The target is the ribonuclease P protein component from Rhodocyclales.

Target sequence: MPDAVKHGFARRDRLTKTDEFSSVFGFRKAIRGQWLMLHYQPRSPQCRQIREQSGPEAARLGLVVGKKLLKRAVDRNRLKRVVRENFRLRRLQLPAYDLVVRLAVKGVPLHDAELATEINALFDRLAVRHRRQLEIAAQTVEQQVAATSRDLP

Starting minibinder sequence: DDDDFFIEFDGEKEYKIVLKLLKEYPGLSQDNLKEYAKYWLEKYGEGEFSPKELVAYQVAYIDVKEDLEEAQ

Computed backbone of the complex, before any changes:
Amino acid sequence: MPDAVKHGFARRDRLTKTDEFSSVFGFRKAIRGQWLMLHYQPRSPQCRQIREQSGPEAARLGLVVGKKLLKRAVDRNRLKRVVRENFRLRRLQLPAYDLVVRLAVKGVPLHDAELATEINALFDRLAVRHRRQLEIAAQTVEQQVAATSRDLP
Amino acid sequence: DDDDFFIEFDGEKEYKIVLKLLKEYPGLSQDNLKEYAKYWLEKYGEGEFSPKELVAYQVAYIDVKEDLEEAQ
Repeated sequence: MPDAVKHGFARRDRLTKTDEFSSVFGFRKAIRGQWLMLHYQPRSPQCRQIREQSGPEAARLGLVVGKKLLKRAVDRNRLKRVVRENFRLRRLQLPAYDLVVRLAVKGVPLHDAELATEINALFDRLAVRHRRQLEIAAQTVEQQVAATSRDLP
Repeated sequence: DDDDFFIEFDGEKEYKIVLKLLKEYPGLSQDNLKEYAKYWLEKYGEGEFSPKELVAYQVAYIDVKEDLEEAQ
């Protein structure tokens, strides 16, 4: 077993159950690239795992490929490796979301650098959306606090 | 190499079925499709409709919706 390829990509960093993939797709949030889509969902300990670790939450990765879009197994394995490696390198910089990368169109280039460019652009755009959600949440809390203060005698 | 983070499937069957369903039932939601898949799994047991097939139908739903919107 050539296990050396899997260093730095632990089980806790992955979606391991099919219902976790299904949950991300059901959340209906995605970022579209040229060939790939990044589906995402903030992690929820209540909905997923009672055994979720108590340490800092981190992103988890899943990958979905329809064979009709990429027929050769060697090509699907290359895509798998490139997605995994780029996630591994960015994992600690990503918000604590469940992430599913999905191949969306035919004709995906099988050049590691070109794929890495799109994968990292998708991750960058996720970070921007996350920051925006934090700003909206902070504004909402600020408005709630202001409303509560106005209601006090 | 064979990590559980990776799901692959044919997808051709699922696309054709969802396309037909959405043309016949334009209001079909992703949640409706999910319940349809669960119904078949419960009714026919573990041989007919697996959780992996649910993901394939969800992907097909997304693909068909995008394609139909593009065709407009």

However plausible they seem, all structures and binding effects here are predictions, not measurements.

## Round 1

Problem: Is the variant with D to A at position 10 and L to F at position 54 worth pursuing for binding?

Solution: No, predicted binding is far worse, so the starting design remains the reference, the best so far and the basis for new mutations. Originally, binder D10 makes a backbone hydrogen bond with target K68, and binder L54 rests against target S22. The variant cannot be placed reliably, leaving the cause unclear.

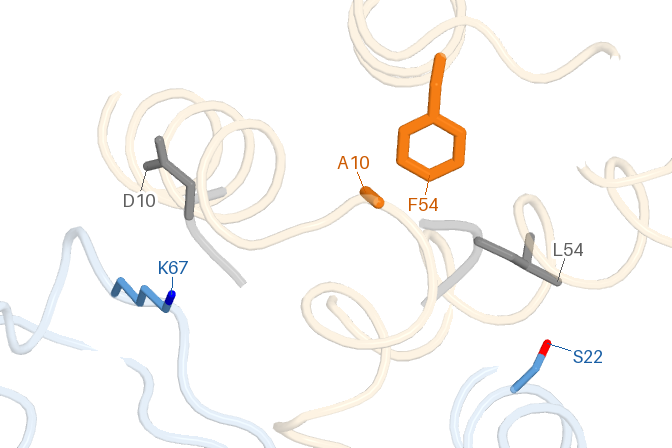
D to A at 10 and L to F at 54, overlaid on the earlier pose near target S22 and K67, with old side chains gray, new ones orange and target residues blue. Throughout, dashed lines are the polar contacts of just the one model drawn; only those that persist from model to model count as bonds in the text.

## Round 2

Problem: Is binding better after F to E at position 6 and D to Y at position 31?

Solution: No, it is predicted to be far worse, with no dependable pose. Binder D31 only grazes target R28, but F6 covers target L63, V65 and K80. A carboxylate probably suits that largely nonpolar surface poorly.

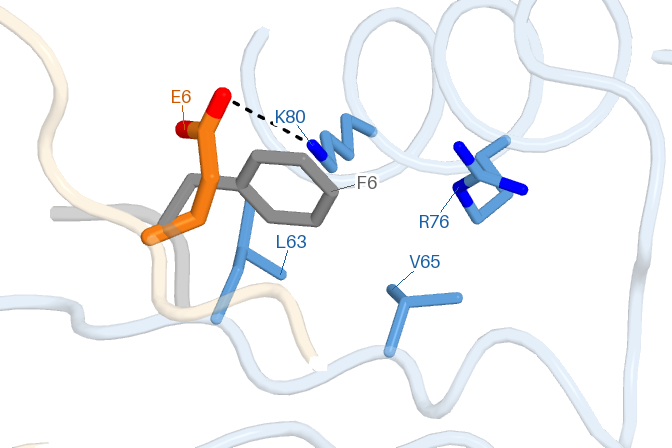
F to E at 6, near target L63, V65, R76 and K80.

## Round 3

Problem: With F to Y at position 6 and L to K at position 19, does the variant bind more tightly than the reference?

Solution: No, modelled binding is essentially unchanged, and the reference stays. Tyrosine preserves the ring and its contacts with target L63, V65 and K80. Position 19 makes no lasting contact, and binder D4 loses a salt bridge to target R11.

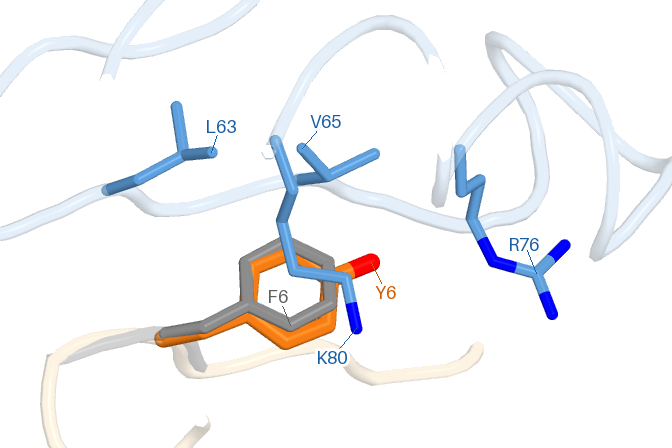
F to Y at 6, near target L63, V65, R76 and K80.

## Round 4

Problem: Do I to V at position 7 and G to R at position 11 enhance binding?

Solution: No, they reduce predicted binding. Valine keeps the backbone hydrogen bonds to target L63 and V65 but offers target F21 a smaller side chain. The new arginine approaches target K68, so repulsion may contribute.

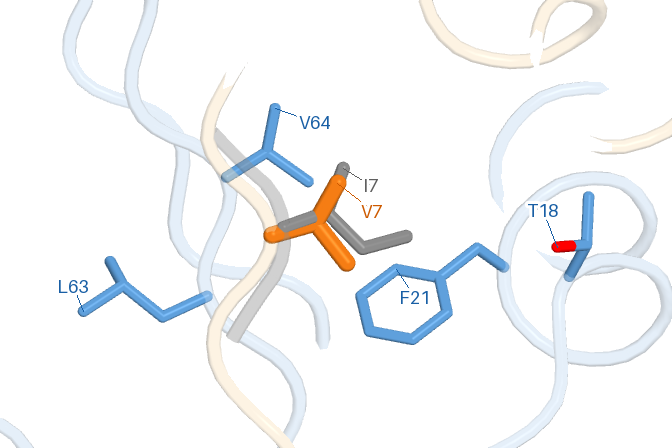
I to V at 7, near target T18, F21, L63 and V64.

## Round 5

Problem: Are D to W at position 4 and D to E at position 10 worth pursuing?

Solution: No, computed binding is worse. Tryptophan still touches target T16 but gives up salt bridges to target R11 and R14. The bridge that binder E10 gains with target K67 apparently fails to compensate.

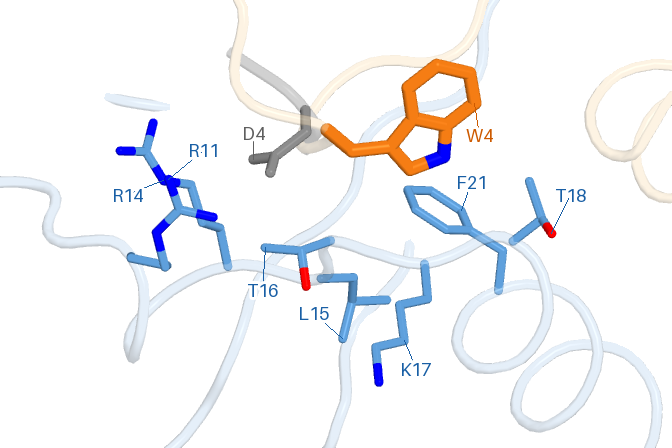
D to W at 4, near target R11, R14 and T16.

## Round 6

Problem: Is binding better after F to Y at position 5 and V to M at position 59?

Solution: No, it is predicted to be worse. Tyrosine occupies the same pocket, formed by target F9, R14, L61, G62, L63, K80 and R84, while methionine adds contact with target V64. Burying a hydroxyl may be costly, but the contacts do not explain the loss.

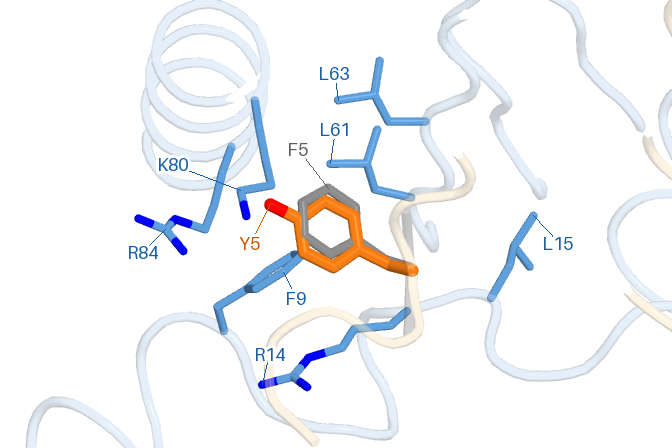
F to Y at 5, among target F9, R14, L61 and L63.

## Round 7

Problem: With E to H at position 8 and Q to L at position 30, is binding tighter than in the reference?

Solution: No, expected binding is about the same. A hydrogen bond replaces the salt bridge to target R76, while histidine gains contact with target V65 and leucine with target F25. These changes may cancel.

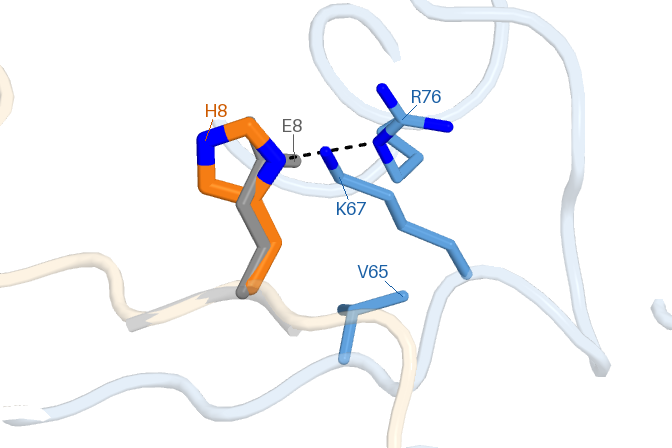
E to H at 8, near target V65, K67 and R76.

## Round 8

Problem: Do F to W at position 5 and F to Y at position 6 enhance binding?

Solution: Yes, predicted binding improves, and both mutations enter the reference. Each ring keeps its target neighbours. Since the round 3 variant with Y6 changes little, the likelier cause is the larger tryptophan filling the pocket around target F9, L61 and L63.

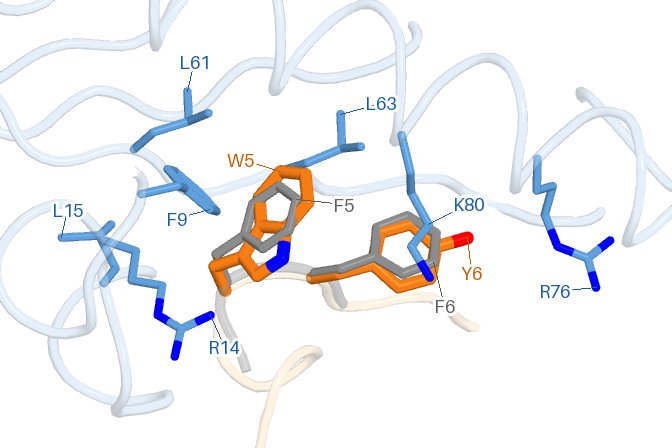
F to W at 5 and F to Y at 6, near target F9, L61, L63 and K80.

## Round 9

Problem: Are W to D at position 5 and P to G at position 51 worth pursuing?

Solution: Not for binding, which is computed to be about unchanged. Aspartate loses much of the pocket packing, but it and binder D3 gain salt bridges to target R84, perhaps compensating. Glycine loses most of proline's contact with target T18.

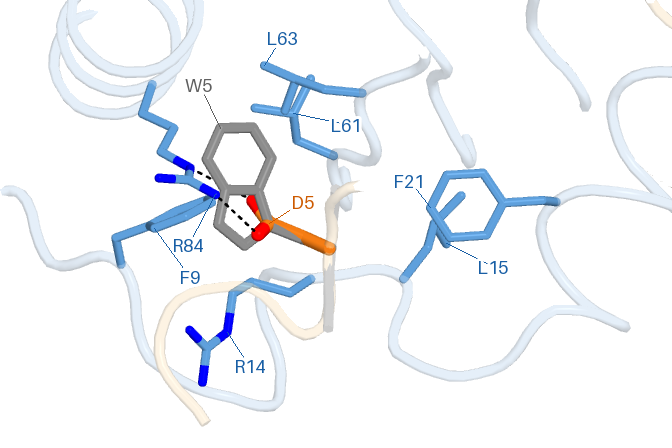
W to D at 5, near target F9, R14 and R84.

## Round 10

Problem: Is binding better after E to D at position 8 and D to T at position 63?

Solution: No, the prediction is much the same. The shorter acid still reaches target R76. Threonine trades a salt bridge with target R102 for a hydrogen bond, and binder E66 picks up that charge pairing, possibly cushioning the change.

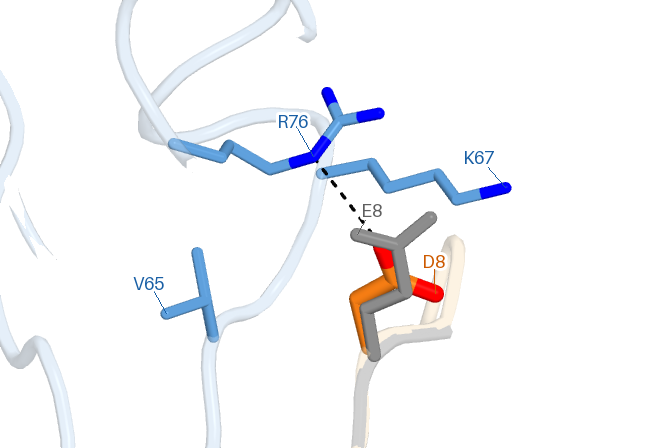
E to D at 8, near target V65, K67 and R76.

## Round 11

Problem: With D to N at position 4 and F to L at position 9, does the variant bind more tightly?

Solution: No, modelled binding is essentially unchanged. Neutral asparagine loses the salt bridge to target R14. Leucine lets go of target G66 but retains packing on V64 and backbone bonds to V65 and K67, suggesting that a ring is unnecessary here.

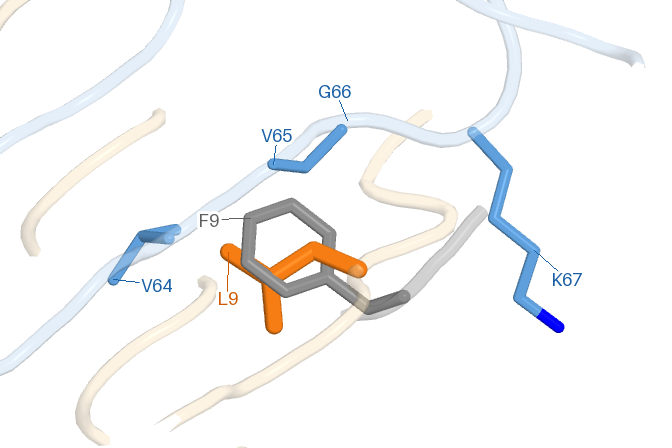
F to L at 9, beside target V64 through K67.

## Round 12

Problem: Do E to P at position 8 and Q to W at position 30 enhance binding?

Solution: No, they reduce predicted binding. Proline loses the salt bridge to target R76 and may distort the binder strand that pairs with the target's. Tryptophan merely brushes target S22.

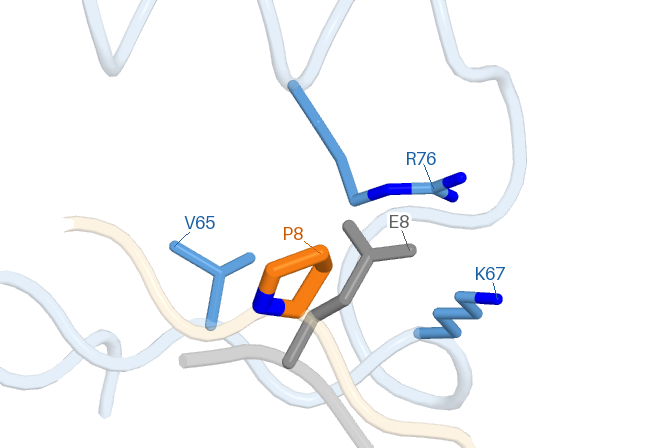
E to P at 8, near target V65, K67 and R76.

## Round 13

Problem: Are F to I at position 9 and P to G at position 51 worth pursuing?

Solution: Yes, computed binding is better, and this becomes the reference. Isoleucine keeps the backbone bonds and contact with target V64, and its branched shape may favor the strand. Glycine again loosens contact with target T18. Neither mutation is tested alone, so credit remains uncertain.

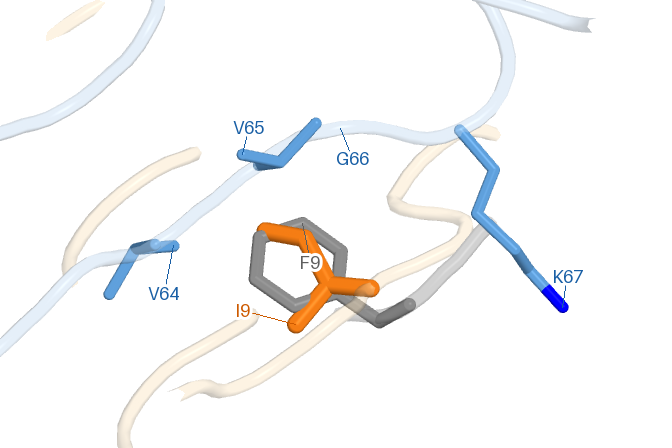
F to I at 9, beside target V64 through K67.

## Round 14

Problem: Is binding better after W to I at position 5 and Q to T at position 30?

Solution: No, it is predicted to be far worse, and no reliable pose emerges. Binder Q30 hardly touches the target, so suspicion falls on the pocket. Isoleucine offers neither tryptophan's broad ring nor aspartate's charge pairing with target R84.

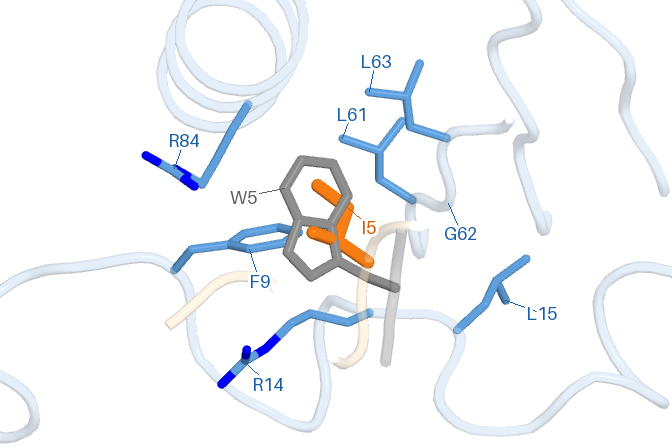
W to I at 5, among target F9, L61, L63 and R84.

## Round 15

Problem: With D to N at position 3 and E to I at position 12, is binding tighter than in the reference?

Solution: No, modelled binding is weaker. Position 3 loses its salt bridge to target K80, although binder E8 gains one there, and position 12 loses faint contact with target K68. Removing two acids probably lessens attraction to this basic surface.

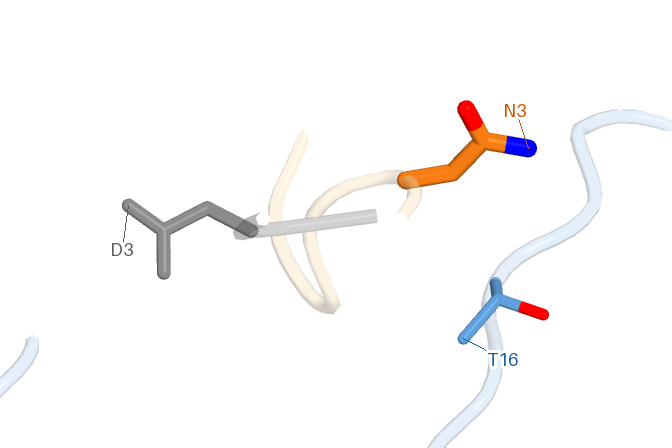
D to N at 3, near target T16, with the old binder overlaid on the new pose.

## Round 16

Problem: Do Q to Y at position 30 and V to W at position 59 enhance binding?

Solution: No, they reduce expected binding. Tyrosine gains contact with target F25, G26 and R28, but binder D31 loses its salt bridge to that arginine. Tryptophan touches target G66 instead of F25 and may be too bulky for valine's place.

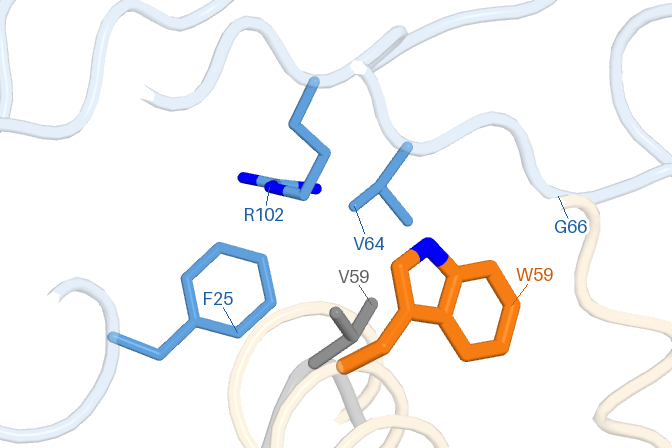
V to W at 59, near target F25, V64, G66 and R102.

## Round 17

Problem: Are Q to M at position 30 and Y to F at position 57 worth pursuing?

Solution: Yes, predicted binding is better, and both join the reference. Flexible, nonpolar methionine lies against target R28, which glutamine only skims. That may explain the gain, though position 57, with no lasting target contact, could act indirectly.

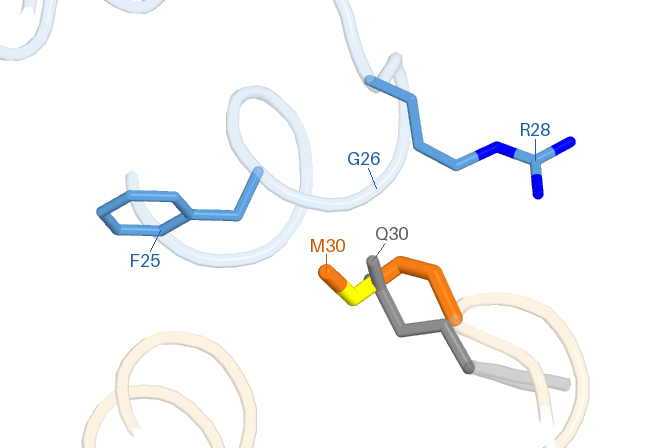
Q to M at 30, near target F25, G26 and R28.

## Round 18

Problem: Is binding better after W to Y at position 5 and Q to S at position 58?

Solution: No, it is computed to be far worse. Tyrosine hydrogen bonds to the backbone of target K80 but stops packing against that residue and target R84. The shorter serine loses glutamine's packing and hydrogen bond with target S22. Both losses plausibly matter.

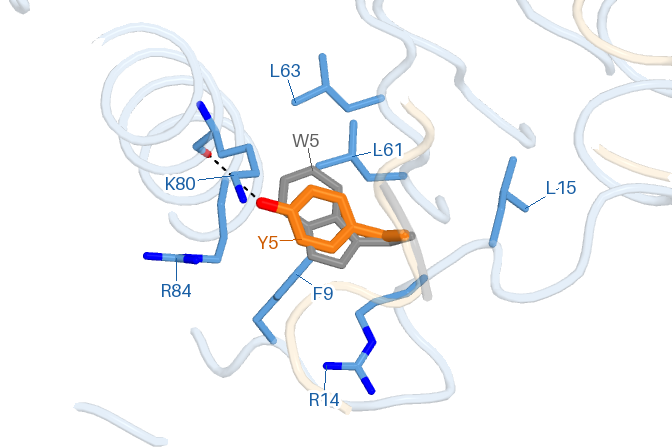
W to Y at 5, among target F9, L63, K80 and R84.

## What the target wants

The best design comes from round 17 and is predicted to bind far better than the start. It carries the new residues W5, Y6, I9, M30, G51 and F57.

Final sequence: DDDDWYIEIDGEKEYKIVLKLLKEYPGLSMDNLKEYAKYWLEKYGEGEFSGKELVAFQVAYIDVKEDLEEAQ

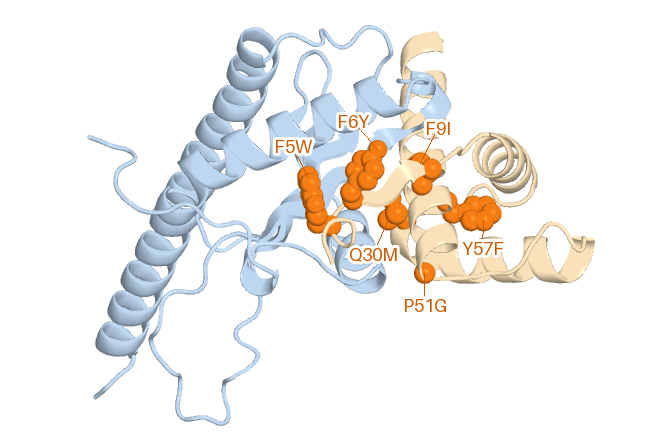
The final complex, with the target pale blue, the binder pale orange and side chains that differ from the start as orange spheres.

The predictions favor a binder strand paired with the backbone of target L63, V65 and K67, with tryptophan in the pocket at position 5, an aromatic ring at 6 and isoleucines at 7 and 9. They favor acids at binder positions 3, 4, 8, 31, 63 and 66, facing the target's lysines and arginines, though some tolerate neutral polar replacements. Binder L54, V55, Q58, V59 and I62 cover target S22 and F25, while binder M30 meets target R28.

Because mutations come in pairs, the warnings are tentative. The predictions disfavor tyrosine or isoleucine at binder position 5, an acid at 6, proline at 8, extra bulk at 54 or 59, a short side chain at 58, and positive charge near target K68.